# Designing a nanobody for a greasy, glycine-rich face ringed with positive charge

The target is a TfoX N-terminal domain-containing protein from Rhodobacterales, and the sequence used here may be only one domain of it. Everything below, structures and binding effects alike, comes from computation and not from experiment.

Target: MPHNPDMAKQMRQDLGDLEGLTEQKMFGGLCYLHHGNMIGGVGPKGALYRTGKGALARALTLPGTTQMEMGGRKMGGFARLSNDAFADETTRLALTRMALDFVTTLPPKAPRS

The site poses a mixed chemical problem. Its strands offer oily side chains, among them Met26, Leu33, Met38 and Phe78, beside glycines that leave the surface bare. Around them sit positive charges: Arg50, Arg73, Lys109 and Arg112. A binder has to satisfy both kinds of surface at once.

The binder is a nanobody, numbered sequentially along its chain.

Starting design: QVQLQESGGGLVQPGGSLRLSCAASGFSDSTAITGWFRQAPGKEREFVAASDWLWGTINYADSVKGRFTISTDNAKNTVYLQMNSLNSGDTAVYYCAAAEPDNLSPDFLKAVDYWGQGTQVTVSS

Predicted structure:
């Protein structure tokens, strides 16, 4: 199932004029990266934000956010935002700020080939 | 230290079934088992079944769709591959794989950070 292109466009707009921004298609979704480090993305089930471990508890207080899980294992440093909750500008921009605050502290990363 | 251990391989007749297991240890809170790959003699390692952990989508190679199923046991940090209706084309060493979440590639094989040692599956009459 492909991602919602309107949501991807909105996330791109939320990121503004970020230096070092690139995008990468991933398994029916679209991810945005800062110098090779994932900031977030939009997939078929909603949006994903790399808040880092330090901001995750704060992110999870926001409506419509959940901790990322894989195989029942809760993954650190990532918050999901539901498709419905993505419409809420306040929540979306707060998650964007948390992700940018974390990801811009990371050293640049070379792409894995 | 990240370790992956496959088990459950063996010799099976055509039409038979096997269940492979992959047990993981030494994972960080961001490391995840991504799925299963296989390598037949003289061939390149190929994708079999993998979870897109970003979006939760399960993907299967066309040659195994409808016959193979990936599943998990959350309590044991273990991933399984149920293989039904096996044929000789399924003979290979099967590997489970894991990745860090920030290893982003549209190619499942390139998105692997850790490999197990493999388990042999042989389908012969």
């Amino acid at each position: 199932m492909p991602h919602n292109p309107d949501m991807a466009k909105q996330m791109r707009q939320d990121l503004g004029d970020l230096e070092g921004l690139t995008e990468q298609k991933m398994f029916g979704g679209l991810c945005y990266l800062h110098h090779g480090n994932m900031i977030g993305g939009v997939g078929p089930k909603g949006a994903l934000y790399r808040t880092g471990k330090g901001a995750l508890a704060r992110a999870l207080t926001l409506p419509g956010t959940t901790q990322m899980e894989m195989g029942g294992r809760k993954m650190g440093g990532f918050a999901r935002l539901s498709n419905d909750a993505f419409a809420d500008e306040t929540t979306r921009l707060a998650l964007t700020r948390m992700a940018l605050d974390f990801v811009t502290t990371l050293p640049p990363k070379a792409p894995r080939s | 230290q990240v370790q992956l251990q496959e088990s459950g391989g063996g010799l099976v007749q055509p039409g038979g079934s096997l269940r492979l297991s992959c047990a993981a240890s030494g994972f960080s809170d961001s490391t995840a088992i991504t799925g299963w790959f296989r390598q037949a003699p003289g061939k390149e390692r190929e994708f079999v079944a993998a979870s897109d952990w970003l979006w939760g989508t399960i993907n299967y190679a066309d040659s195994v769709k409808g016959r193979f199923t990936i599943s998990t046991d959350n309590a044991k940090n273990t991933v399984y591959l149920q293989m039904n209706s096996l044929n000789s084309g399924d003979t290979a060493v099967y590997y489970c794989a894991a990745a860090e979440p920030d290893n982003l590639s549209p190619d499942f094989l390139k998105a692997v950070d850790y490999w197990g040692q493999g388990t042999q599956v042989t389908v012969s009459s």

Each candidate changes the current template, which is replaced only when a candidate comes out ahead.

## 1. W53Y/W55F/P101V

Two CDR2 tryptophans become smaller aromatics, and a CDR3 proline becomes valine. This candidate is predicted to improve binding, and all three mutations enter the template. Tyr53 keeps the target's Met70 but gives up Met68 and Phe78. Phe55 loses a hydrogen bond to the backbone of Met26, yet still lies over Gly29, Cys31 and Val42. Val101 keeps Phe78 and adds Met38. Smaller side chains may simply fit this surface better, though the three changes can't be separated.

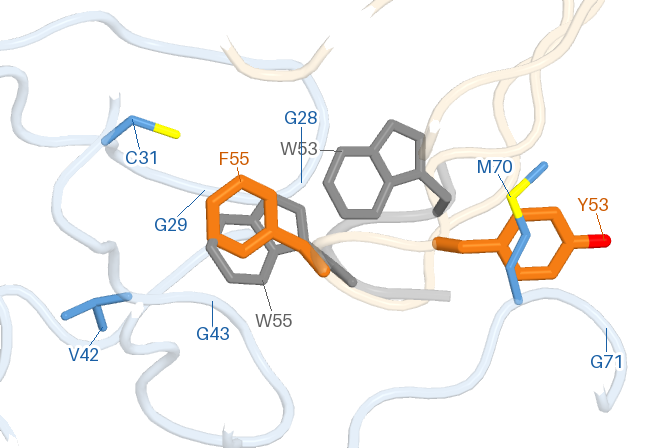
W53Y and W55F beside target residues including Gly29, Val42 and Met70, with the old side chains in gray, the new ones in orange and the target in blue. Each close-up shows one of several predicted models, with close polar atoms joined by dashes; some don't hold up in repeat predictions, and the text doesn't count them.

## 2. D52N/N103S

Here an acid in CDR2 becomes its neutral amide, and an asparagine in CDR3 becomes serine. The candidate comes out ahead in the prediction, so both mutations are carried forward. Asp52 had only a marginal approach to the target's Gly28; Asn52 makes a hydrogen bond to the backbone of Phe27. Ser103 still touches Arg112 and now hydrogen-bonds to it too. The likely gain is polar groups that find partners, with credit shared between the two.

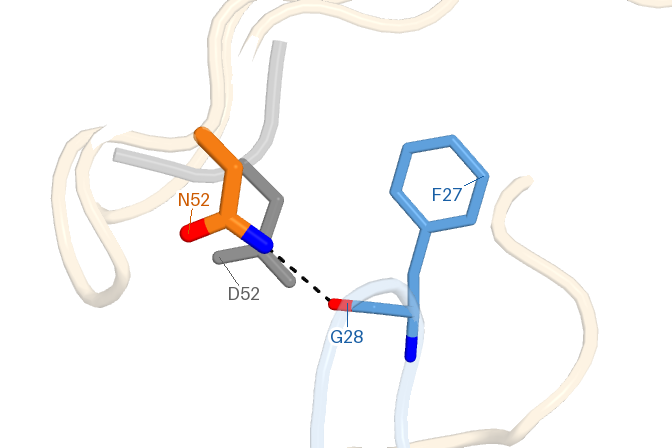
D52N near Phe27 and Gly28 of the target.

## 3. A32L/F108Y

This pair enlarges a CDR1 alanine and adds a hydroxyl to a CDR3 phenylalanine. The modelled interaction gets weaker, and the template stays as it was. Leu32 does gain oily contacts with the target's Met68, Met75 and Phe78, while Tyr108 stays against Phe27. But Thr31 loses its backbone hydrogen bond to Arg73, and Tyr53 loses its contact there. Perhaps the bulkier leucine disturbs its neighbours.

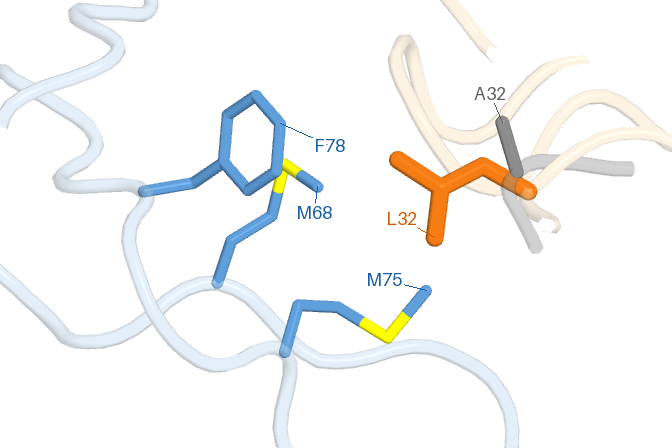
A32L near Met68, Met75 and Phe78 of the target.

## 4. D29G/L104V/S105H

One mutation strips a charged side chain from CDR1; the other two reshape neighbouring positions in CDR3. Together they are expected to help, and all three join the template. Gly29 gives up a salt bridge with the target's Lys53 but keeps its backbone hydrogen bond with Gly76. Val104 holds Met26 and Cys31 and adds Gln24 and Leu33. His105 keeps the backbone bond with Phe27 that Ser105 had. Compact, oily valine plausibly suits its pocket, but no variant isolates its share.

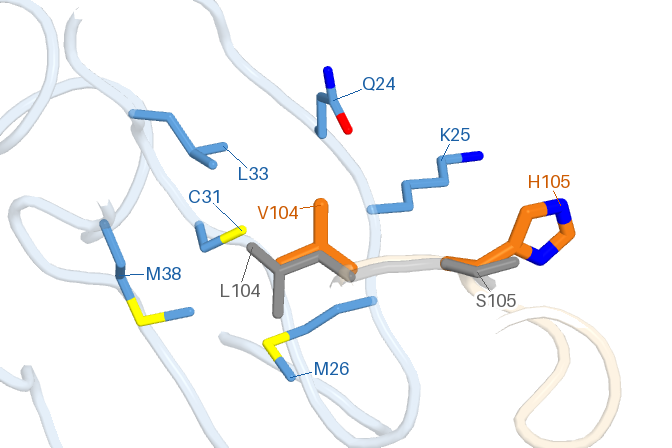
L104V and S105H near target residues including Gln24, Met26, Cys31 and Leu33.

## 5. T31K/A50I/D102S

The changes are a new positive charge in CDR1, a larger oily group in CDR2 and the loss of an acid in CDR3. The candidate is predicted to impair binding badly, and the template is unchanged. Asp102 had salt bridges with the target's Arg50 and Lys109; Ser102 keeps only a backbone hydrogen bond to Lys109. Lys31 loses the backbone bond to Arg73, while Ile50 still touches Phe27. The missing negative charge is a reasonable suspect, since serine cannot replace it.

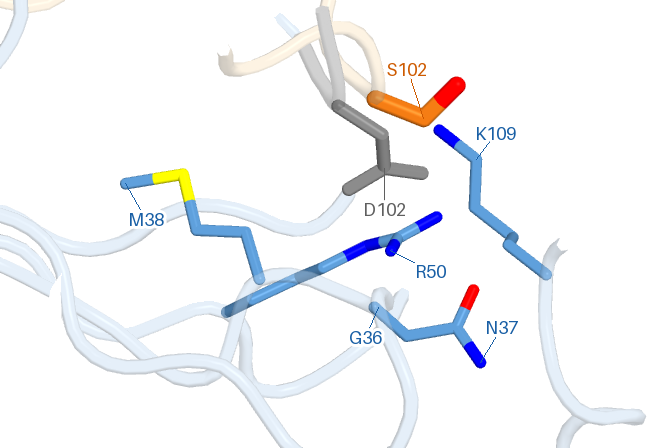
D102S near target residues including Asn37, Arg50 and Lys109.

## 6. T31Q/F55V/A111Y

Phe55, the ring lying over the target's glycines, becomes valine, alongside a longer polar group at 31 and a tyrosine at 111. The modelled interaction gets much weaker, and the template stands. The model no longer settles on one placement of the binder, so contacts cannot be compared. Valine is smaller than phenylalanine and has no aromatic face, which may matter on so flat a stretch, but the other two mutations could be as much to blame.

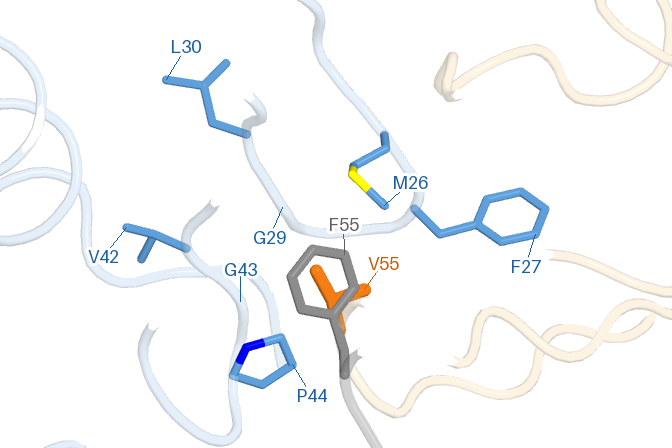
F55V near target residues including Met26, Gly29, Val42 and Pro44.

## 7. V101L/H105V

Both mutations fall in CDR3 and both put in an oily side chain. The pair comes out far behind in the prediction and is not kept. Leu101 holds on to the target's Phe78 but loses Met38. Val105 swaps the backbone bond with Phe27 for contact with Arg112. In CDR1, Ser28 and Thr31 lose their backbone bonds to Arg73, and Gly29 loses its own with Gly76. Leucine's extra size may be too much at 101.

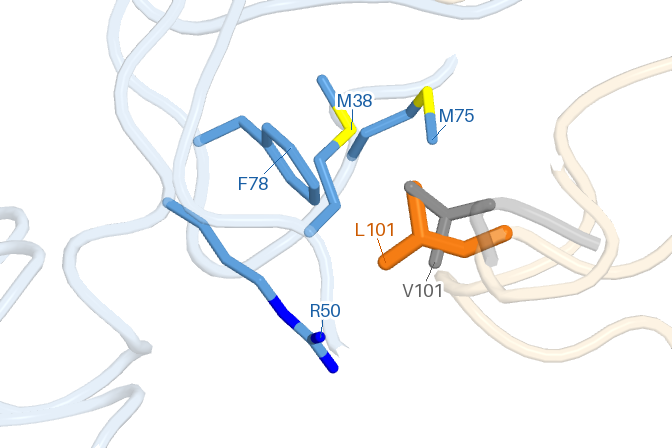
V101L near Met38, Arg50, Met75 and Phe78 of the target.

## 8. G29Q/T31V/Y53W

Two CDR1 residues change, and tryptophan returns at position 53. This candidate is expected to hurt binding, so the template holds. Trp53 keeps the target's Met70 and Arg73 but drops Met75. Gln29 and Val31 both lose the backbone hydrogen bonds made at their positions, and Asn74 in the framework loses its bonds with Gly71 and Gly72. The bulk of glutamine and tryptophan may shift this edge of the binder.

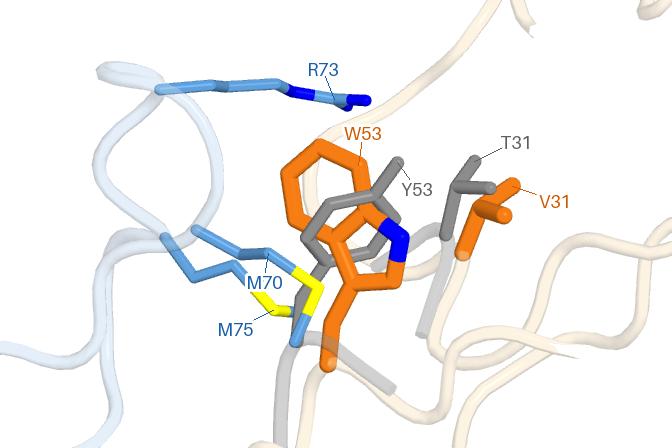
T31V and Y53W near Met70, Arg73 and Met75 of the target.

## 9. S51N/G56L/V104T

CDR2 receives two larger side chains, while Val104 becomes threonine, close in size but polar. Binding is predicted to suffer, and none of the three is adopted. Thr104 touches the same four target residues as valine: Gln24, Met26, Cys31 and Leu33. Its hydroxyl may be poorly matched to so oily a pocket. Leu56 also loses the backbone bond to Lys45, and Ser28 and Thr31 lose theirs to Arg73, so the cause remains shared.

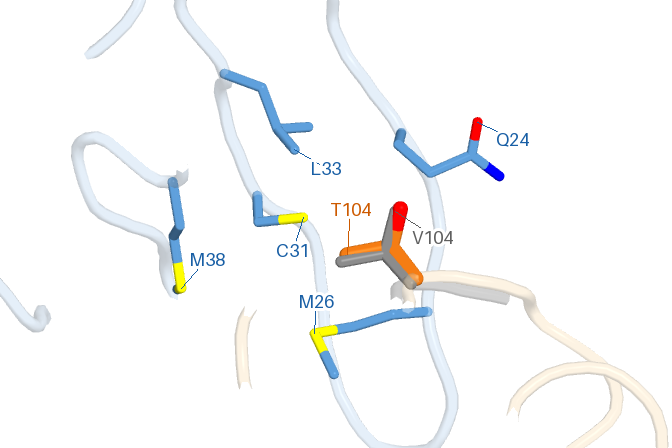
V104T near Gln24, Met26, Cys31, Leu33 and Met38 of the target.

## 10. F55W/H105S

Tryptophan comes back at 55, and His105 returns to serine. The candidate falls behind the template, which is retained. Trp55 actually gains contacts with the target's Cys31, Gly41 and Pro44, plus a hydrogen bond to the backbone of Phe27. Meanwhile Asn52 loses its own bond to that backbone, Ser105 loses another, and Ile33 and Ala50 lose touch with Phe27. The larger ring may crowd out its neighbours.

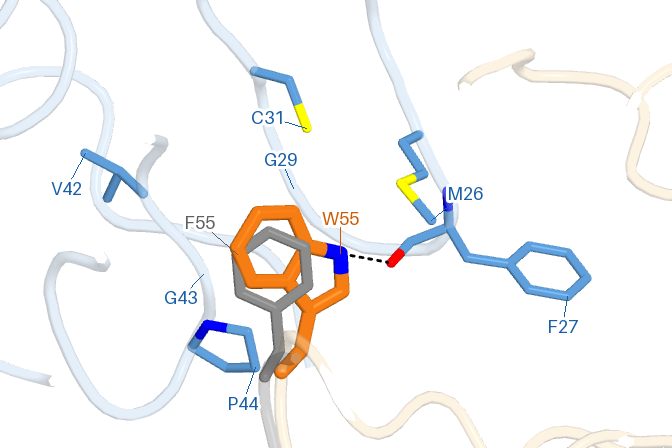
F55W near target residues including Met26, Phe27, Cys31 and Pro44.

## 11. S30W/D102A

A small CDR1 serine becomes a large aromatic, and Asp102 becomes alanine. The prediction is a severe loss of binding, and the template remains. Trp30 finds the target's Phe78, but Ala102 makes no salt bridge with Arg50 or Lys109 and no hydrogen bond to the backbone of Met38. The backbone bonds from Ser28 and Thr31 to Arg73 vanish too. Alanine leaves those positive charges unanswered, a plausible part of the damage.

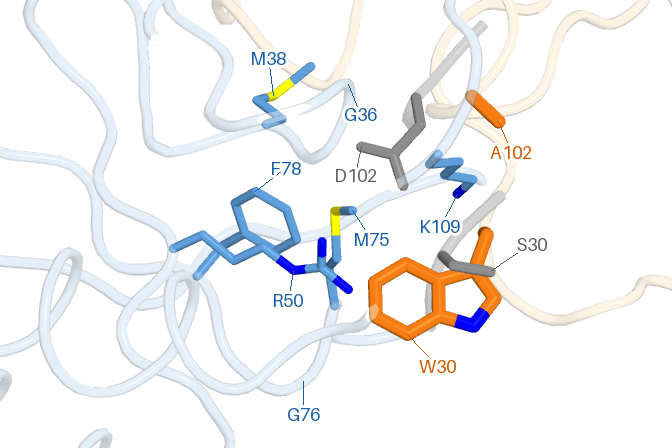
S30W and D102A near target residues including Met38, Arg50, Phe78 and Lys109.

## 12. N52K/F55Y/V101F

Asn52 gains length and positive charge, Phe55 gains a hydroxyl, and Val101 becomes a full aromatic ring. The modelled interaction gets far weaker, leaving the template in place. With no dependable placement of the binder, there are no new contacts to explain the result. An added positive charge is a poor match for a target already rich in arginine and lysine, but that is only one possible reason among three mutations.

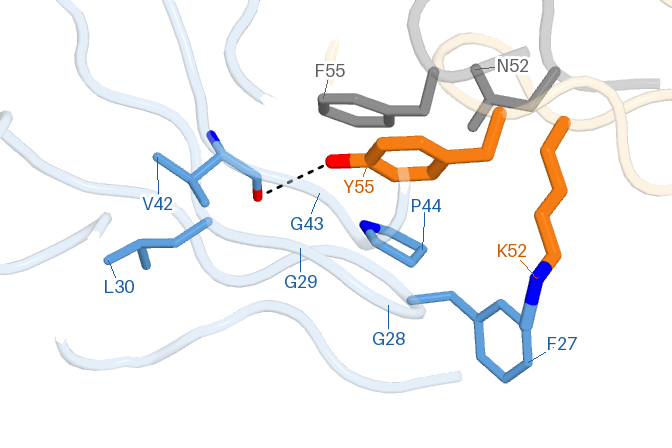
N52K and F55Y near target residues including Phe27, Gly29, Val42 and Pro44.

## 13. S30G/G56S/F108G

Two positions lose their side chains, and Gly56 gains a small polar one. The candidate is predicted to bind much less well, and the template is kept. Gly108 no longer reaches the target's Phe27, which Phe108 had covered with its ring. Ser56 touches Lys45 but loses the backbone bond to it, and the CDR1 backbone bonds to Arg73 and Gly76 go as well. Losing an aromatic group at 108 probably contributes.

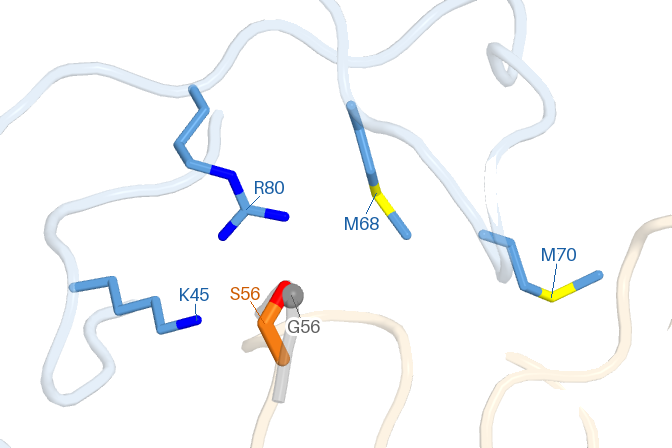
G56S near Lys45, Met68, Met70 and Arg80 of the target.

## 14. P106V/F108Y

Both mutations lie late in CDR3: proline to valine, and phenylalanine to tyrosine. Binding is expected to weaken, so neither is carried forward. Val106 exchanges packing on the target's Lys25 for a backbone-to-backbone hydrogen bond with it, and Tyr108 still covers Phe27. However, His105 loses its backbone bond with Phe27. Tyrosine's added hydroxyl gains no recorded partner, which may make it a cost without a return.

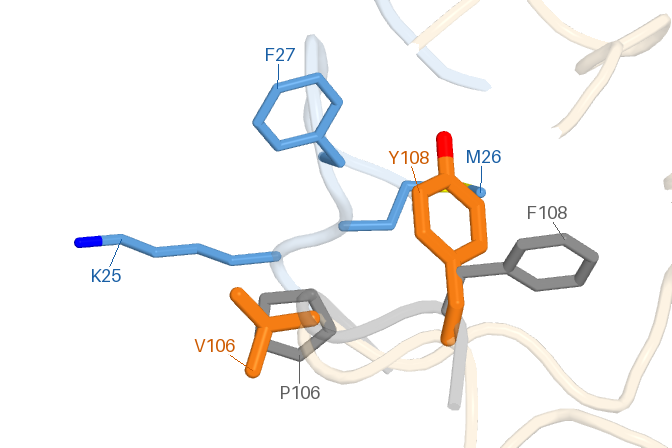
P106V and F108Y near Lys25, Met26 and Phe27 of the target.

## 15. F27I/A32Y/Y53W

Two aromatics are altered and a third is introduced at position 32. The candidate drops far behind in the prediction; the template is untouched. Ile27 packs against the target's Arg73, and Tyr32 reaches Met26 as well as Met75. Trp53 again loses Met75, and Asn74 again loses its hydrogen bonds with Gly71 and Gly72. Added bulk at 32 and 53 may push the framework edge away, though the change at 27 clouds the picture.

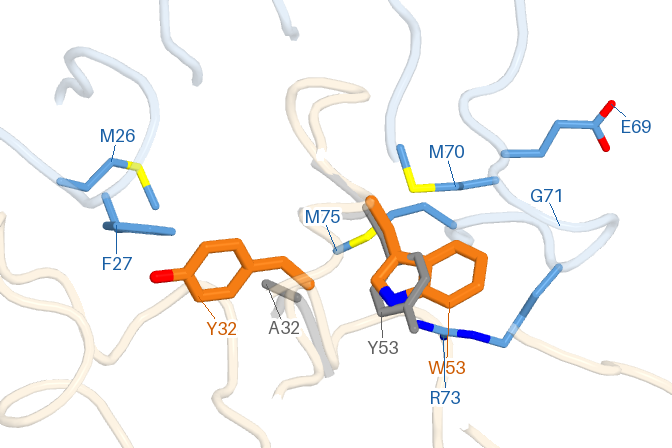
A32Y and Y53W near target residues including Met26, Met70, Arg73 and Met75.

## 16. I33V/L54I

These are modest swaps between oily side chains, one trimmed and one branched differently. Even so, the pair is predicted to impair binding, and the template keeps Ile33 and Leu54. Val33 no longer packs on the target's Phe27. Ile54 retains Met38 and Leu48 but loses Met26, Met75 and Phe78. Since oiliness barely changes, side-chain size and shape are the likelier explanation.

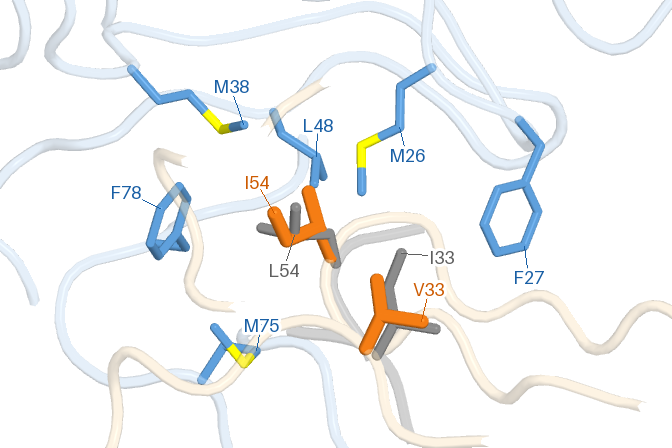
I33V and L54I near target residues including Phe27, Met38, Met75 and Phe78.

## 17. V101T/S103E/V104I

Three CDR3 mutations add a polar group, a negative charge and a slightly larger oily side chain. The outcome is a large predicted loss, and the template stays. Glu103 forms a salt bridge with the target's Arg112, but Thr101 loses Met38, Ile104 trades Cys31 for Met38, and the CDR1 backbone bonds to Arg73 and Gly76 disappear. The new ion pair evidently does not make up for the rest; polarity at 101 may be part of the problem.

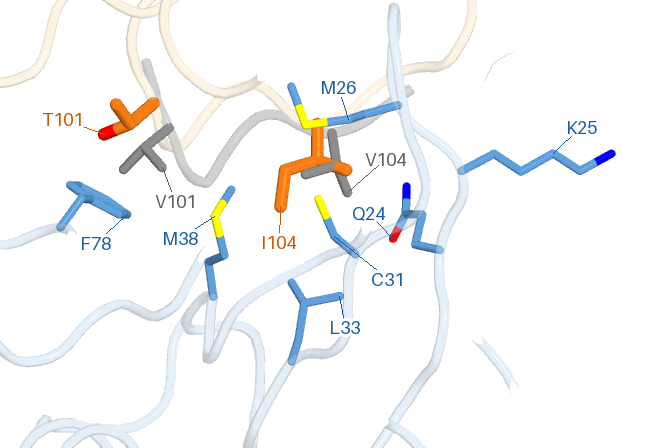
V101T and V104I near target residues including Met26, Cys31, Met38 and Phe78.

## 18. I33D/G56Q/D102W

An acid replaces oily Ile33, glutamine replaces Gly56, and tryptophan replaces Asp102. The candidate is expected to bind far less well, and the template is not changed. The binder's placement is again too uncertain to read contacts from. Charge offers a tentative reason: Asp33 would sit where isoleucine met the target's Phe27, while Trp102 cannot pair with Arg50 or Lys109.

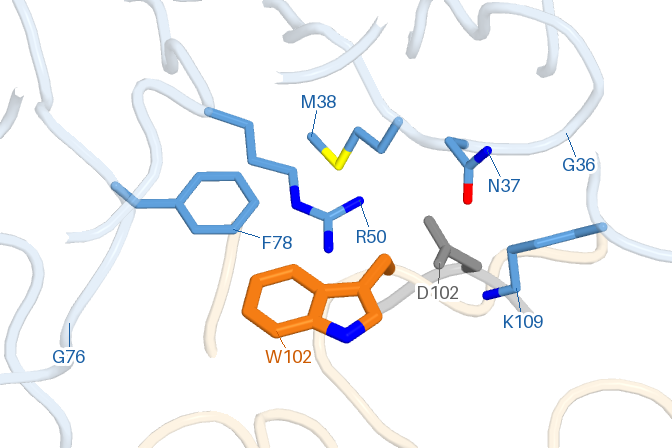
D102W near target residues including Asn37, Arg50, Phe78 and Lys109.

## The design that stands at the end

The best design is the template set by D29G/L104V/S105H, which also carries W53Y/W55F/P101V and D52N/N103S. It is predicted to bind far better than the starting design.

Final design: QVQLQESGGGLVQPGGSLRLSCAASGFSGSTAITGWFRQAPGKEREFVAASNYLFGTINYADSVKGRFTISTDNAKNTVYLQMNSLNSGDTAVYYCAAAEVDSVHPDFLKAVDYWGQGTQVTVSS

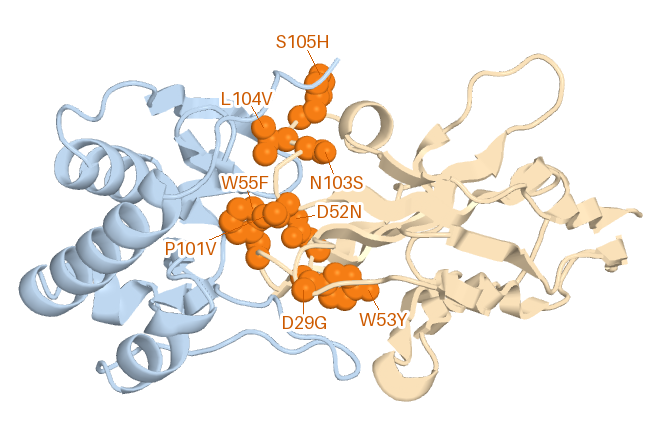
The whole final complex, with the target in pale blue, the binder in pale orange and the side chains that differ from the start as orange spheres.

## What this target wants from a binder

Mutations always arrived in groups, so these lessons are what the predictions favor, not proof about single residues.

In CDR3, they favor an acid at 102, facing the target's Arg50 and Lys109: serine, alanine and tryptophan there all belong to candidates with large predicted losses. Positions 101 and 104 favor valine, compact and oily, against Met38 and Phe78 and against Met26, Cys31 and Leu33. Larger or more polar replacements fell behind. A small polar serine suits 103, beside Arg112, and an aromatic phenylalanine suits 108, over Phe27.

In CDR2, phenylalanine at 55 suits the glycine-rich strands, tyrosine at 53 suits Met70, Arg73 and Met75, and leucine at 54 suits the oily centre. Asparagine at 52 reaches the backbone of Phe27.

In CDR1, small residues at 29 and 32 look safest, with isoleucine at 33. Backbone hydrogen bonds from 28, 29 and 31 recur in the template and often vanish in weaker candidates.

Avoid extra positive charge, bulk near 32, and any trade of Asp102 for a neutral residue. Above all, a new contact is not a gain in itself: several candidates made one and still came out behind.